# Fitting a nanobody to the surface of HicA

How does a binder hold a surface where greasy side chains and opposite charges lie close together? That was the problem posed by this site on the toxin HicA from Peptoniphilaceae, where valine, isoleucine and tyrosines shared space with lysines, an aspartate and exposed backbone. Covering hydrocarbon is generally favorable, but covering a polar group strips away its water, a cost that a well-placed partner must repay.

The target sequence: MTKKDKLIKDFRSASAKNKSYKDLVKLAGYLDLKIQQGQGSRFKIFDAKNRKLLELHKKSEDQNFREYEIKYIREMLDKLGV

The starting nanobody (VHH): QVQLVESGGGMVQPGGSLRLSCAASGFTYKNLFDSWVRRAPGKGPEWVSYINLYRGTIYYADSVKGRFTISRDNAKNTLYLQMNSLKPEDTALYYCARYEVGDSLEFKEIWGQGTQVTVSS

Co-folded model of the target and the binder:
Amino acid sequence: MTKKDKLIKDFRSASAKNKSYKDLVKLAGYLDLKIQQGQGSRFKIFDAKNRKLLELHKKSEDQNFREYEIKYIREMLDKLGV
Amino acid sequence: QVQLVESGGGMVQPGGSLRLSCAASGFTYKNLFDSWVRRAPGKGPEWVSYINLYRGTIYYADSVKGRFTISRDNAKNTLYLQMNSLKPEDTALYYCARYEVGDSLEFKEIWGQGTQVTVSS
């Protein structure tokens, strides 16, 4: 299992409750995704061809994602076929 | 701020070759993606090729596979696109783009001004 595959699995499993913005940044690097910082705590995720995939608010870079944020991240993964 | 300047465009006949350069200057953060994007007359942008510097992997659009090669010279902070077997449909304004991240995880995408490539008899 590659590091990429493990991180995807983590976001899809109960381990997702232990993931933070820093982990999402790693995932984005593995999946050819780009992050754009917005105002305040907002950020957006685009694919490599600048198609928007996701917009979230983060509470803190070190805090773990909440349940609704994990749901949106998983929906993004579904759209990417991973 | 980093600035990107493209060069190497011009007019060539079908079957010809050109090498595009994208020189980066000024203060830079950590480079994560280098891309070549073209815009043909009356068309939207097409991502021709990119390098994911985090993984060291390369993408090519199907329309250019086997004909175009992306590369970097890290010492010169310069991105290249070698374009061989050029076709009239490759006629476009070619831009380089760079996606960078700073130490505080701030992300920035920077675009050059573009260089024109014209392929015609």

Every structure here was computed, and every verdict on binding was inferred from those models without any measurement. A script chose each change and applied it to the current lead, the best design up to that point. Residues are numbered sequentially along each chain, rather than by an antibody scheme, and CDR1, CDR2 and CDR3 are the nanobody's variable loops.

## Around the target's aspartate and lysines

The modeled complex suggested that R55T, in CDR2, tightened binding relative to the starting design. The binder's Arg55 had rested against the target's Tyr30 and formed a salt bridge with Asp32, but it also sat near the positive charge of the target's Lys4. Threonine kept only the Tyr30 contact. Relief from repulsion may have outweighed the lost bridge, and this mutant became the current lead.

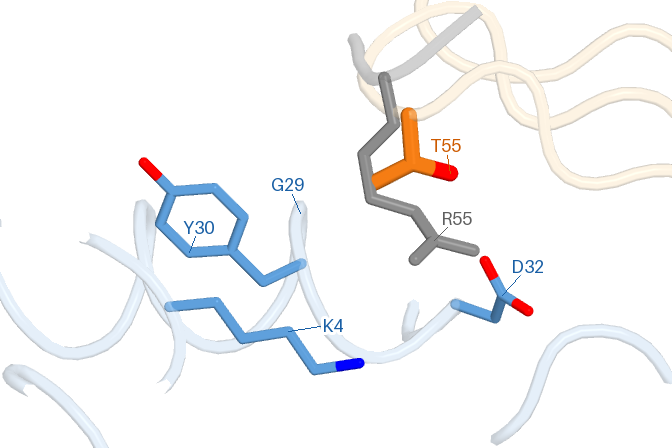
R55T beside the target's Lys4, Gly29, Tyr30 and Asp32, with the old side chain in gray, the new one in orange and target residues in blue. Each close-up shows one of several predicted models, with close polar atoms joined by dashes; a bond that most other predictions lack is treated as absent in the text.

E109Y, in CDR3, was predicted to lower affinity sharply. The binder's Glu109 had made a salt bridge to the target's Lys34 and a hydrogen bond to Asn50. With tyrosine there, the nanobody could not be placed reliably, plausibly because a bulky neutral ring cannot replace a charge partner. Glu109 stayed.

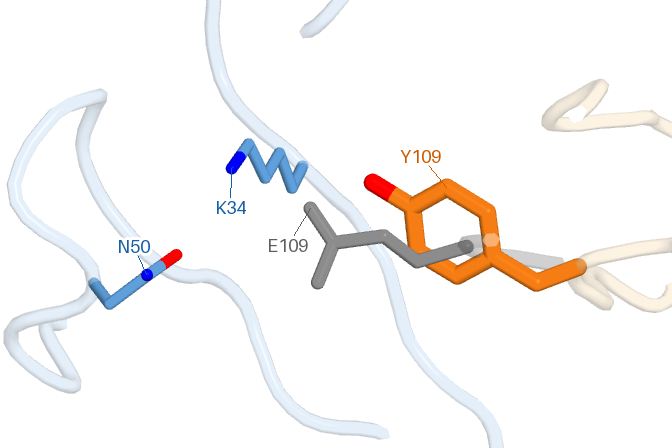
E109Y with the target's Lys34 and Asn50.

Had the lead taken on Y59D, in CDR2, the expected result would have been weaker binding. The binder's Tyr59 had lain against the target's Lys49 and hydrogen-bonded to it, whereas the shorter aspartate found no lasting contact despite its complementary charge. The binder's Tyr50 and Thr57 gained contacts with the target's Asp32, but its framework Trp47 lost a hydrogen bond to the Ala48 backbone, and both Trp47 and Glu109 let go of the target's Asn50. The change was dropped.

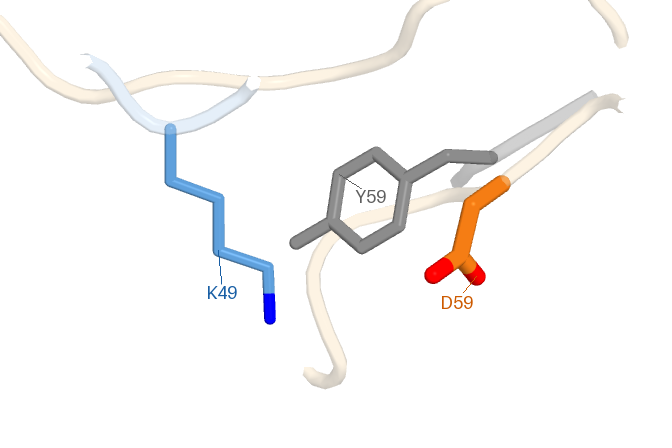
Y59D with the target's Lys49.

The predicted binding outcome for Y99E, in CDR3, was a large loss against the current lead. The binder's Tyr99 had leaned on the target's Lys34 and hydrogen-bonded to the backbone of Ile35. Glutamate gave no trustworthy model of the complex, suggesting that a possible attraction to lysine was a poor substitute for the ring and its hydroxyl. Tyr99 was retained.

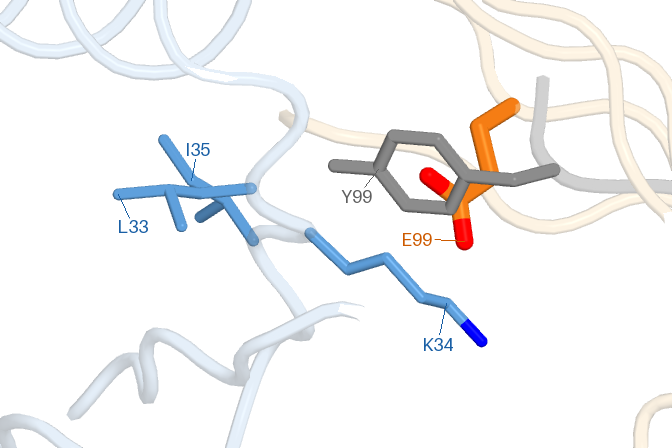
Y99E with the target's Leu33, Lys34 and Ile35.

Modeling indicated that F33E, in CDR1, greatly loosened binding. The binder's Phe33 had covered the target's Asp32 and Lys34, while the mutant had no well-defined placement. Glutamate probably removed useful nonpolar surface and brought a negative charge too near Asp32. The lead was unchanged.

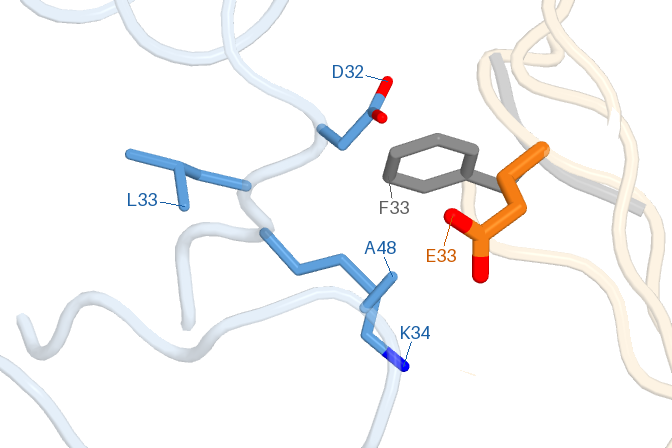
F33E laid onto the earlier design's pose, with the target's Asp32, Leu33, Lys34 and Ala48.

## CDR2, from the helix end to the lysine loop

Mutant Y54I was computed to enhance affinity. The binder's Tyr54 had touched Gly29 and Tyr30 at the end of a target helix, and isoleucine touched only Gly29. A compact hydrophobic side chain may have fitted more easily there, though the contacts alone did not explain the gain. Y54I joined R55T in the current lead.

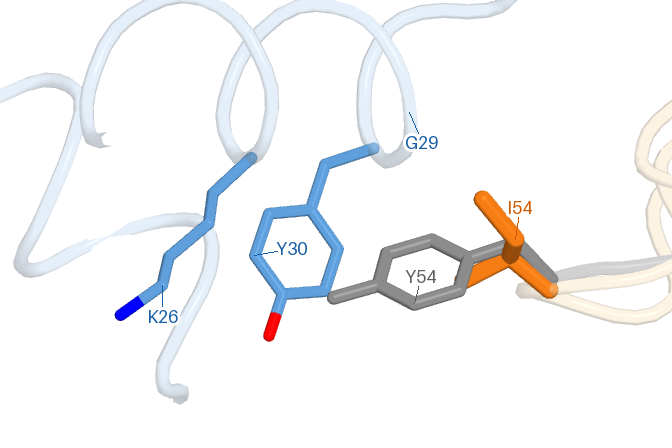
Y54I with the target's Lys26, Gly29 and Tyr30.

With N52D, the binder would be expected to lose much of its binding. Its Asn52 had hydrogen-bonded to the target's Asp32 and the backbone of Gly29, and the mutant could not be positioned with confidence. Aspartate has nearly the same shape as asparagine, but it lacks the amide's donor hydrogens and would likely repel Asp32. Asn52 stayed.

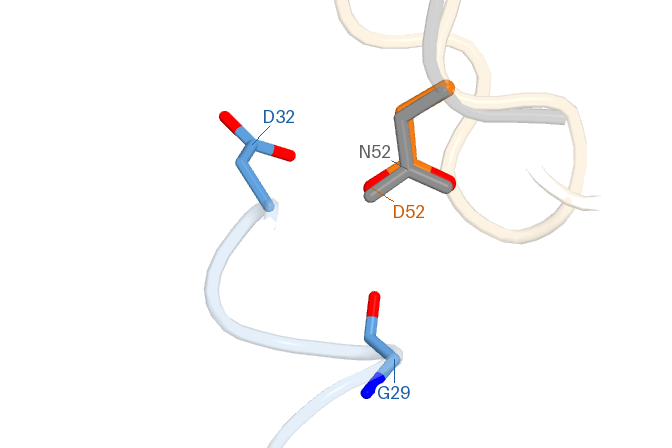
N52D laid onto the earlier design's pose, with the target's Gly29 and Asp32.

For Y59D, now made on the lead carrying Ile54, the computed outcome was again a loss. Aspartate only grazed the target's Lys49, where tyrosine had supplied packing and a hydrogen bond. The binder's Ile54 picked up the target's Tyr30, but Trp47 and Glu109 lost the same contacts as before. The repeat suggested that Tyr59 helped seat its neighbors against this target loop, and it was kept.

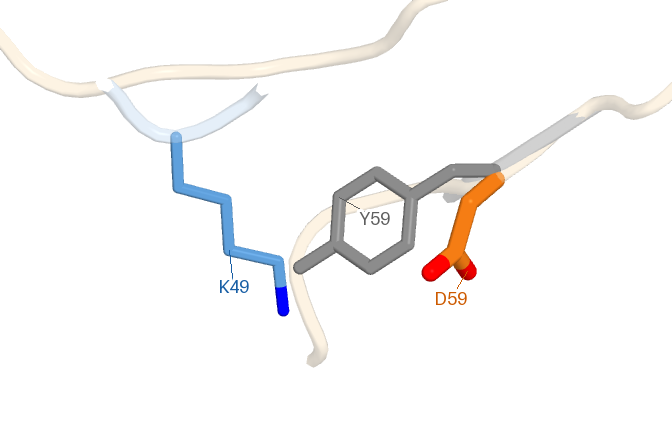
Y59D in the Ile54 background, with the target's Lys49.

## Along the target's strand

The model suggested that F33L tightened binding over the current lead. The binder's Phe33 had by then been touching the target's Asp32, Lys34 and Ala48. Leucine held on to Lys34 and Ala48 but left Asp32, while the binder's Ile54 gained contact with Tyr30. A smaller hydrophobic group may have preserved the useful packing without crowding the aspartate. F33L was carried forward with R55T and Y54I.

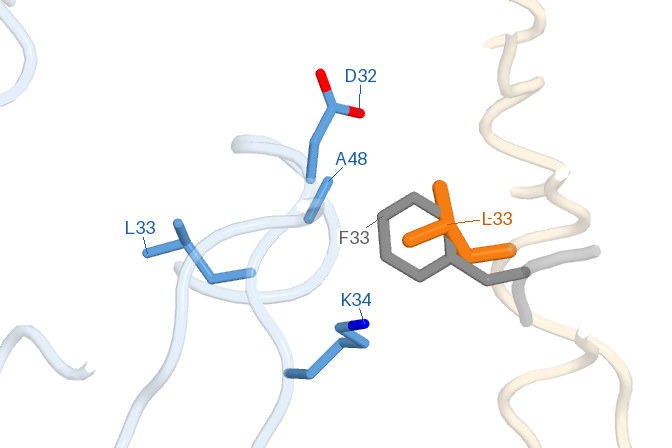
F33L in the binder, with the target's Asp32, Leu33, Lys34 and Ala48.

Y99M came out as affinity-lowering in the prediction. Methionine still lay against the target's Lys34 but, having no hydroxyl, lost tyrosine's hydrogen bond to the Ile35 backbone. The binder's Leu105 gained a backbone hydrogen bond to the target's Tyr21 and a contact with Lys22, apparently too little to compensate. The lead kept Tyr99.

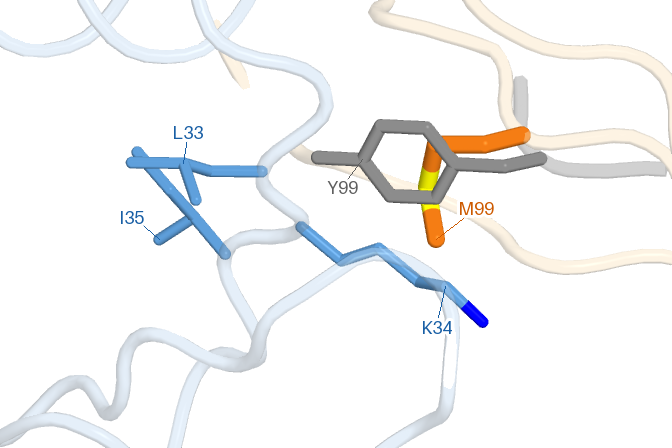
Y99M with the target's Leu33, Lys34 and Ile35.

Adopting F107L, in CDR3, would have brought a steep drop in predicted binding. The binder's Phe107 had spanned the target's Val25 and Ile35, a hydrophobic patch shared by helix and strand. The leucine mutant produced no convincing complex and was set aside. Greasiness alone seemed insufficient here without the ring's reach and breadth.

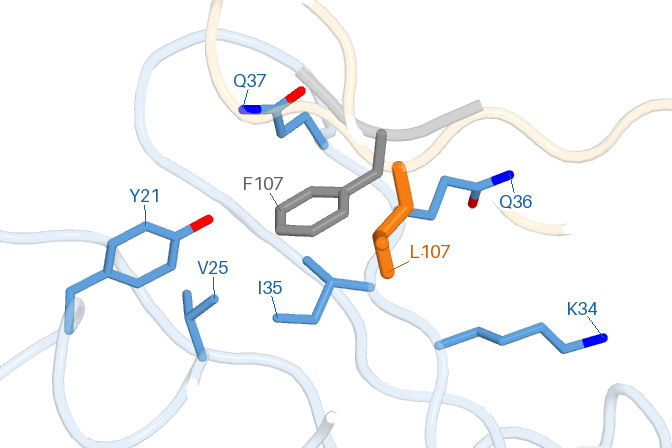
F107L laid onto the earlier design's pose, with the target's Tyr21, Val25, Lys34, Ile35, Gln36 and Gln37.

## Either side of the aspartate loop

The modeled outcome for T55L was a large loss of binding. The binder's Thr55 had sat against the target's Tyr30, and leucine left the docking uncertain. Since threonine had also outranked arginine, the position probably suited a small, neutral, somewhat polar side chain. Thr55 remained.

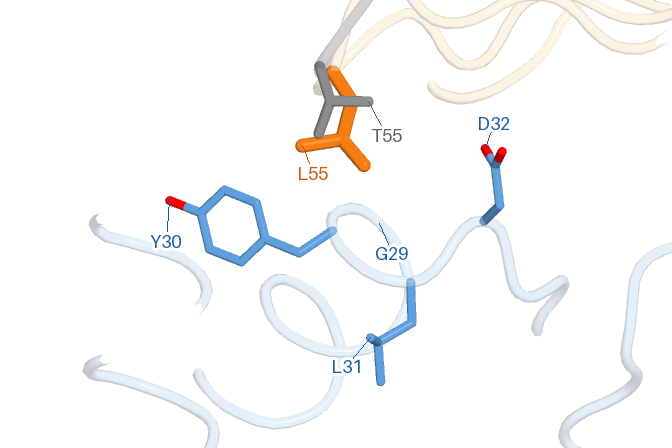
T55L with the target's Gly29, Tyr30, Leu31 and Asp32.

The computed complex suggested that L33G severely weakened binding. The binder's Leu33 had nestled against the target's Lys34 and Ala48, but glycine made no stable contact. The binder's Tyr50 shifted from the target's Asp32 to Lys34, and Trp47 and Asn52 lost their hydrogen bonds to target backbone, although Tyr99 and Leu105 gained contacts. Leucine, which was kept, seemed to support the surrounding interface as well as fill its own space.

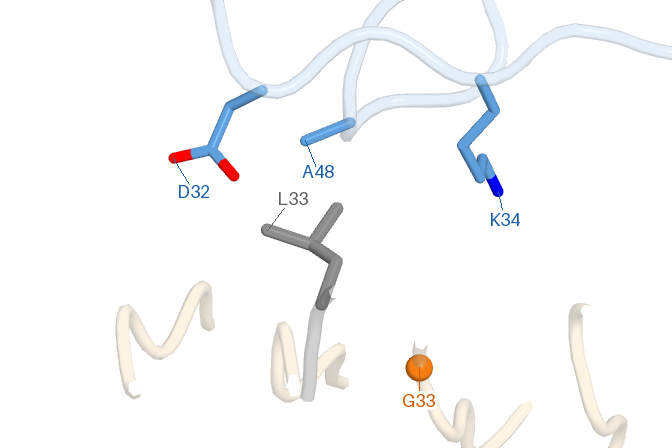
L33G in the binder, with the target's Asp32, Lys34 and Ala48.

## CDR3 across strand and helix

Mutant Y99L was predicted to reduce affinity greatly and was not kept. Leucine preserved neither tyrosine's packing against the target's Lys34 nor its hydrogen bond to Ile35, though the binder's Leu105 gained contact with Lys22. The milder penalty for methionine suggested that its flexible chain could reach the lysine where branched leucine could not.

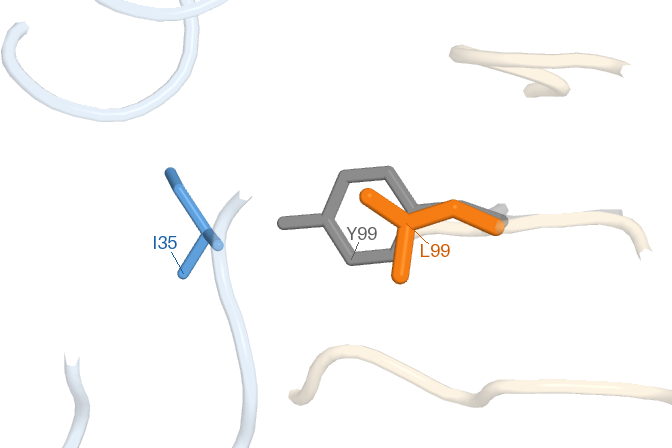
Y99L with the target's Ile35, the old binder laid onto the new pose.

Had the binder taken on L105Q, much poorer binding would have been expected. Its Leu105 had pressed against the target's Tyr21, Val25 and Glu61 while its backbone hydrogen-bonded to Gln37. Glutamine yielded no dependable arrangement, perhaps because its amide was costly to bury against the tyrosine and valine. Leu105 stayed.

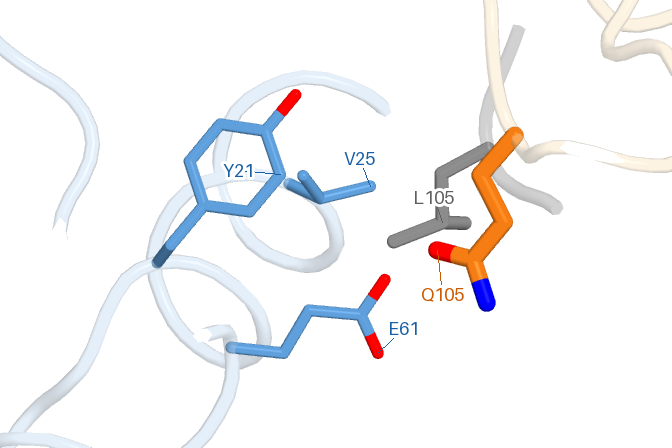
L105Q laid onto the earlier design's pose, with the target's Tyr21, Val25 and Glu61.

Compared with the current lead, the predicted outcome for E106L was a wash. The binder's Glu106 had made no consistent target contact, and leucine merely brushed Gln37. Meanwhile, the binder's Leu33 traded the target's Lys34 and Ala48 for Asp32. Position 106 appeared too peripheral for added hydrocarbon to matter, and the lead stood.

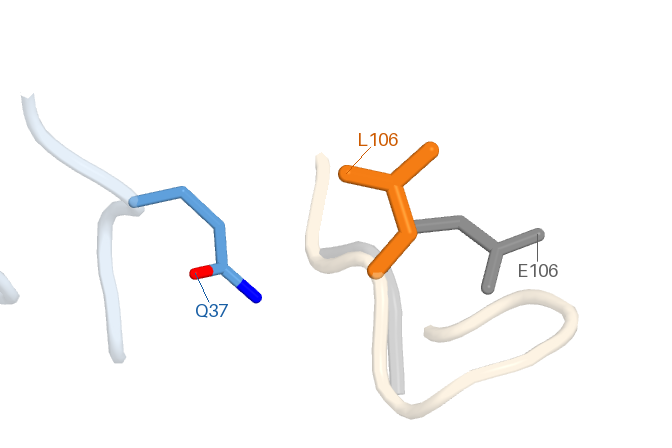
E106L with the target's Gln37.

Modeling suggested that L105G loosened binding drastically. Glycine removed the side chain that had met the target's Tyr21, Val25 and Glu61, and no reliable complex emerged. Its backbone could in principle still bond to Gln37, so lost packing, perhaps with a floppier loop, was the likelier cause. The change was discarded.

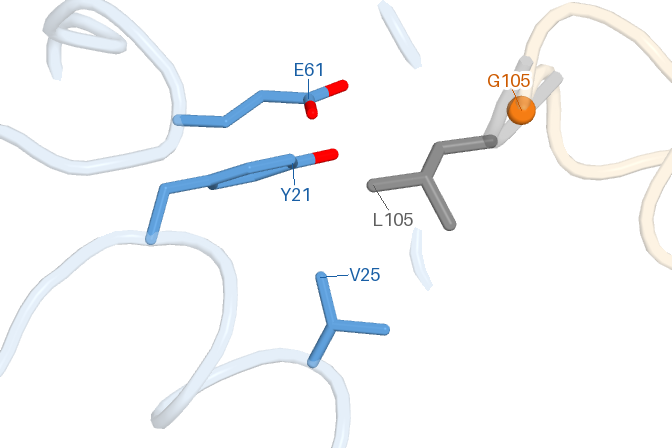
L105G laid onto the earlier design's pose, with the target's Tyr21, Val25 and Glu61.

## The whole interface

The best design combined F33L, Y54I and R55T, and its predicted binding was far better than that of the start.

Its sequence: QVQLVESGGGMVQPGGSLRLSCAASGFTYKNLLDSWVRRAPGKGPEWVSYINLITGTIYYADSVKGRFTISRDNAKNTLYLQMNSLKPEDTALYYCARYEVGDSLEFKEIWGQGTQVTVSS

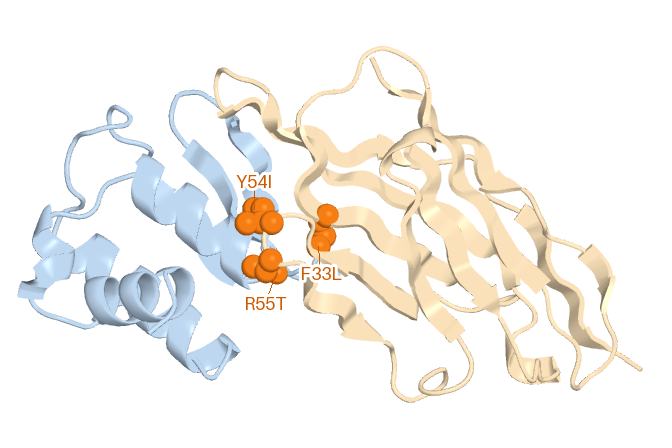
The whole final complex, with the target in pale blue, the binder in pale orange and the side chains changed by F33L, Y54I and R55T as orange spheres.

The predictions favored hydrophobic side chains of particular sizes: leucine at binder position 33 against the target's Lys34 and Ala48, isoleucine at 54 by the helix end, leucine at 105 against Tyr21 and Val25, and phenylalanine at 107 across Val25 and Ile35. A small, neutral threonine did best at 55.

On the polar side, they favored an amide at binder position 52 for the target's Gly29 and Asp32, and glutamate at 109 for Lys34 and Asn50. Tyrosines at 59 and 99 each combined packing against a target lysine with a hydrogen bond. The binder's Trp47 and Tyr50 also lined the interface, though neither was varied.

The models argued against acids at 33, 52, 59 and 99, even where a target lysine lay nearby. They also disfavored glycine at 33 or 105, glutamine at 105, tyrosine at 109, larger side chains at 55, and giving up the rings at 99 and 107.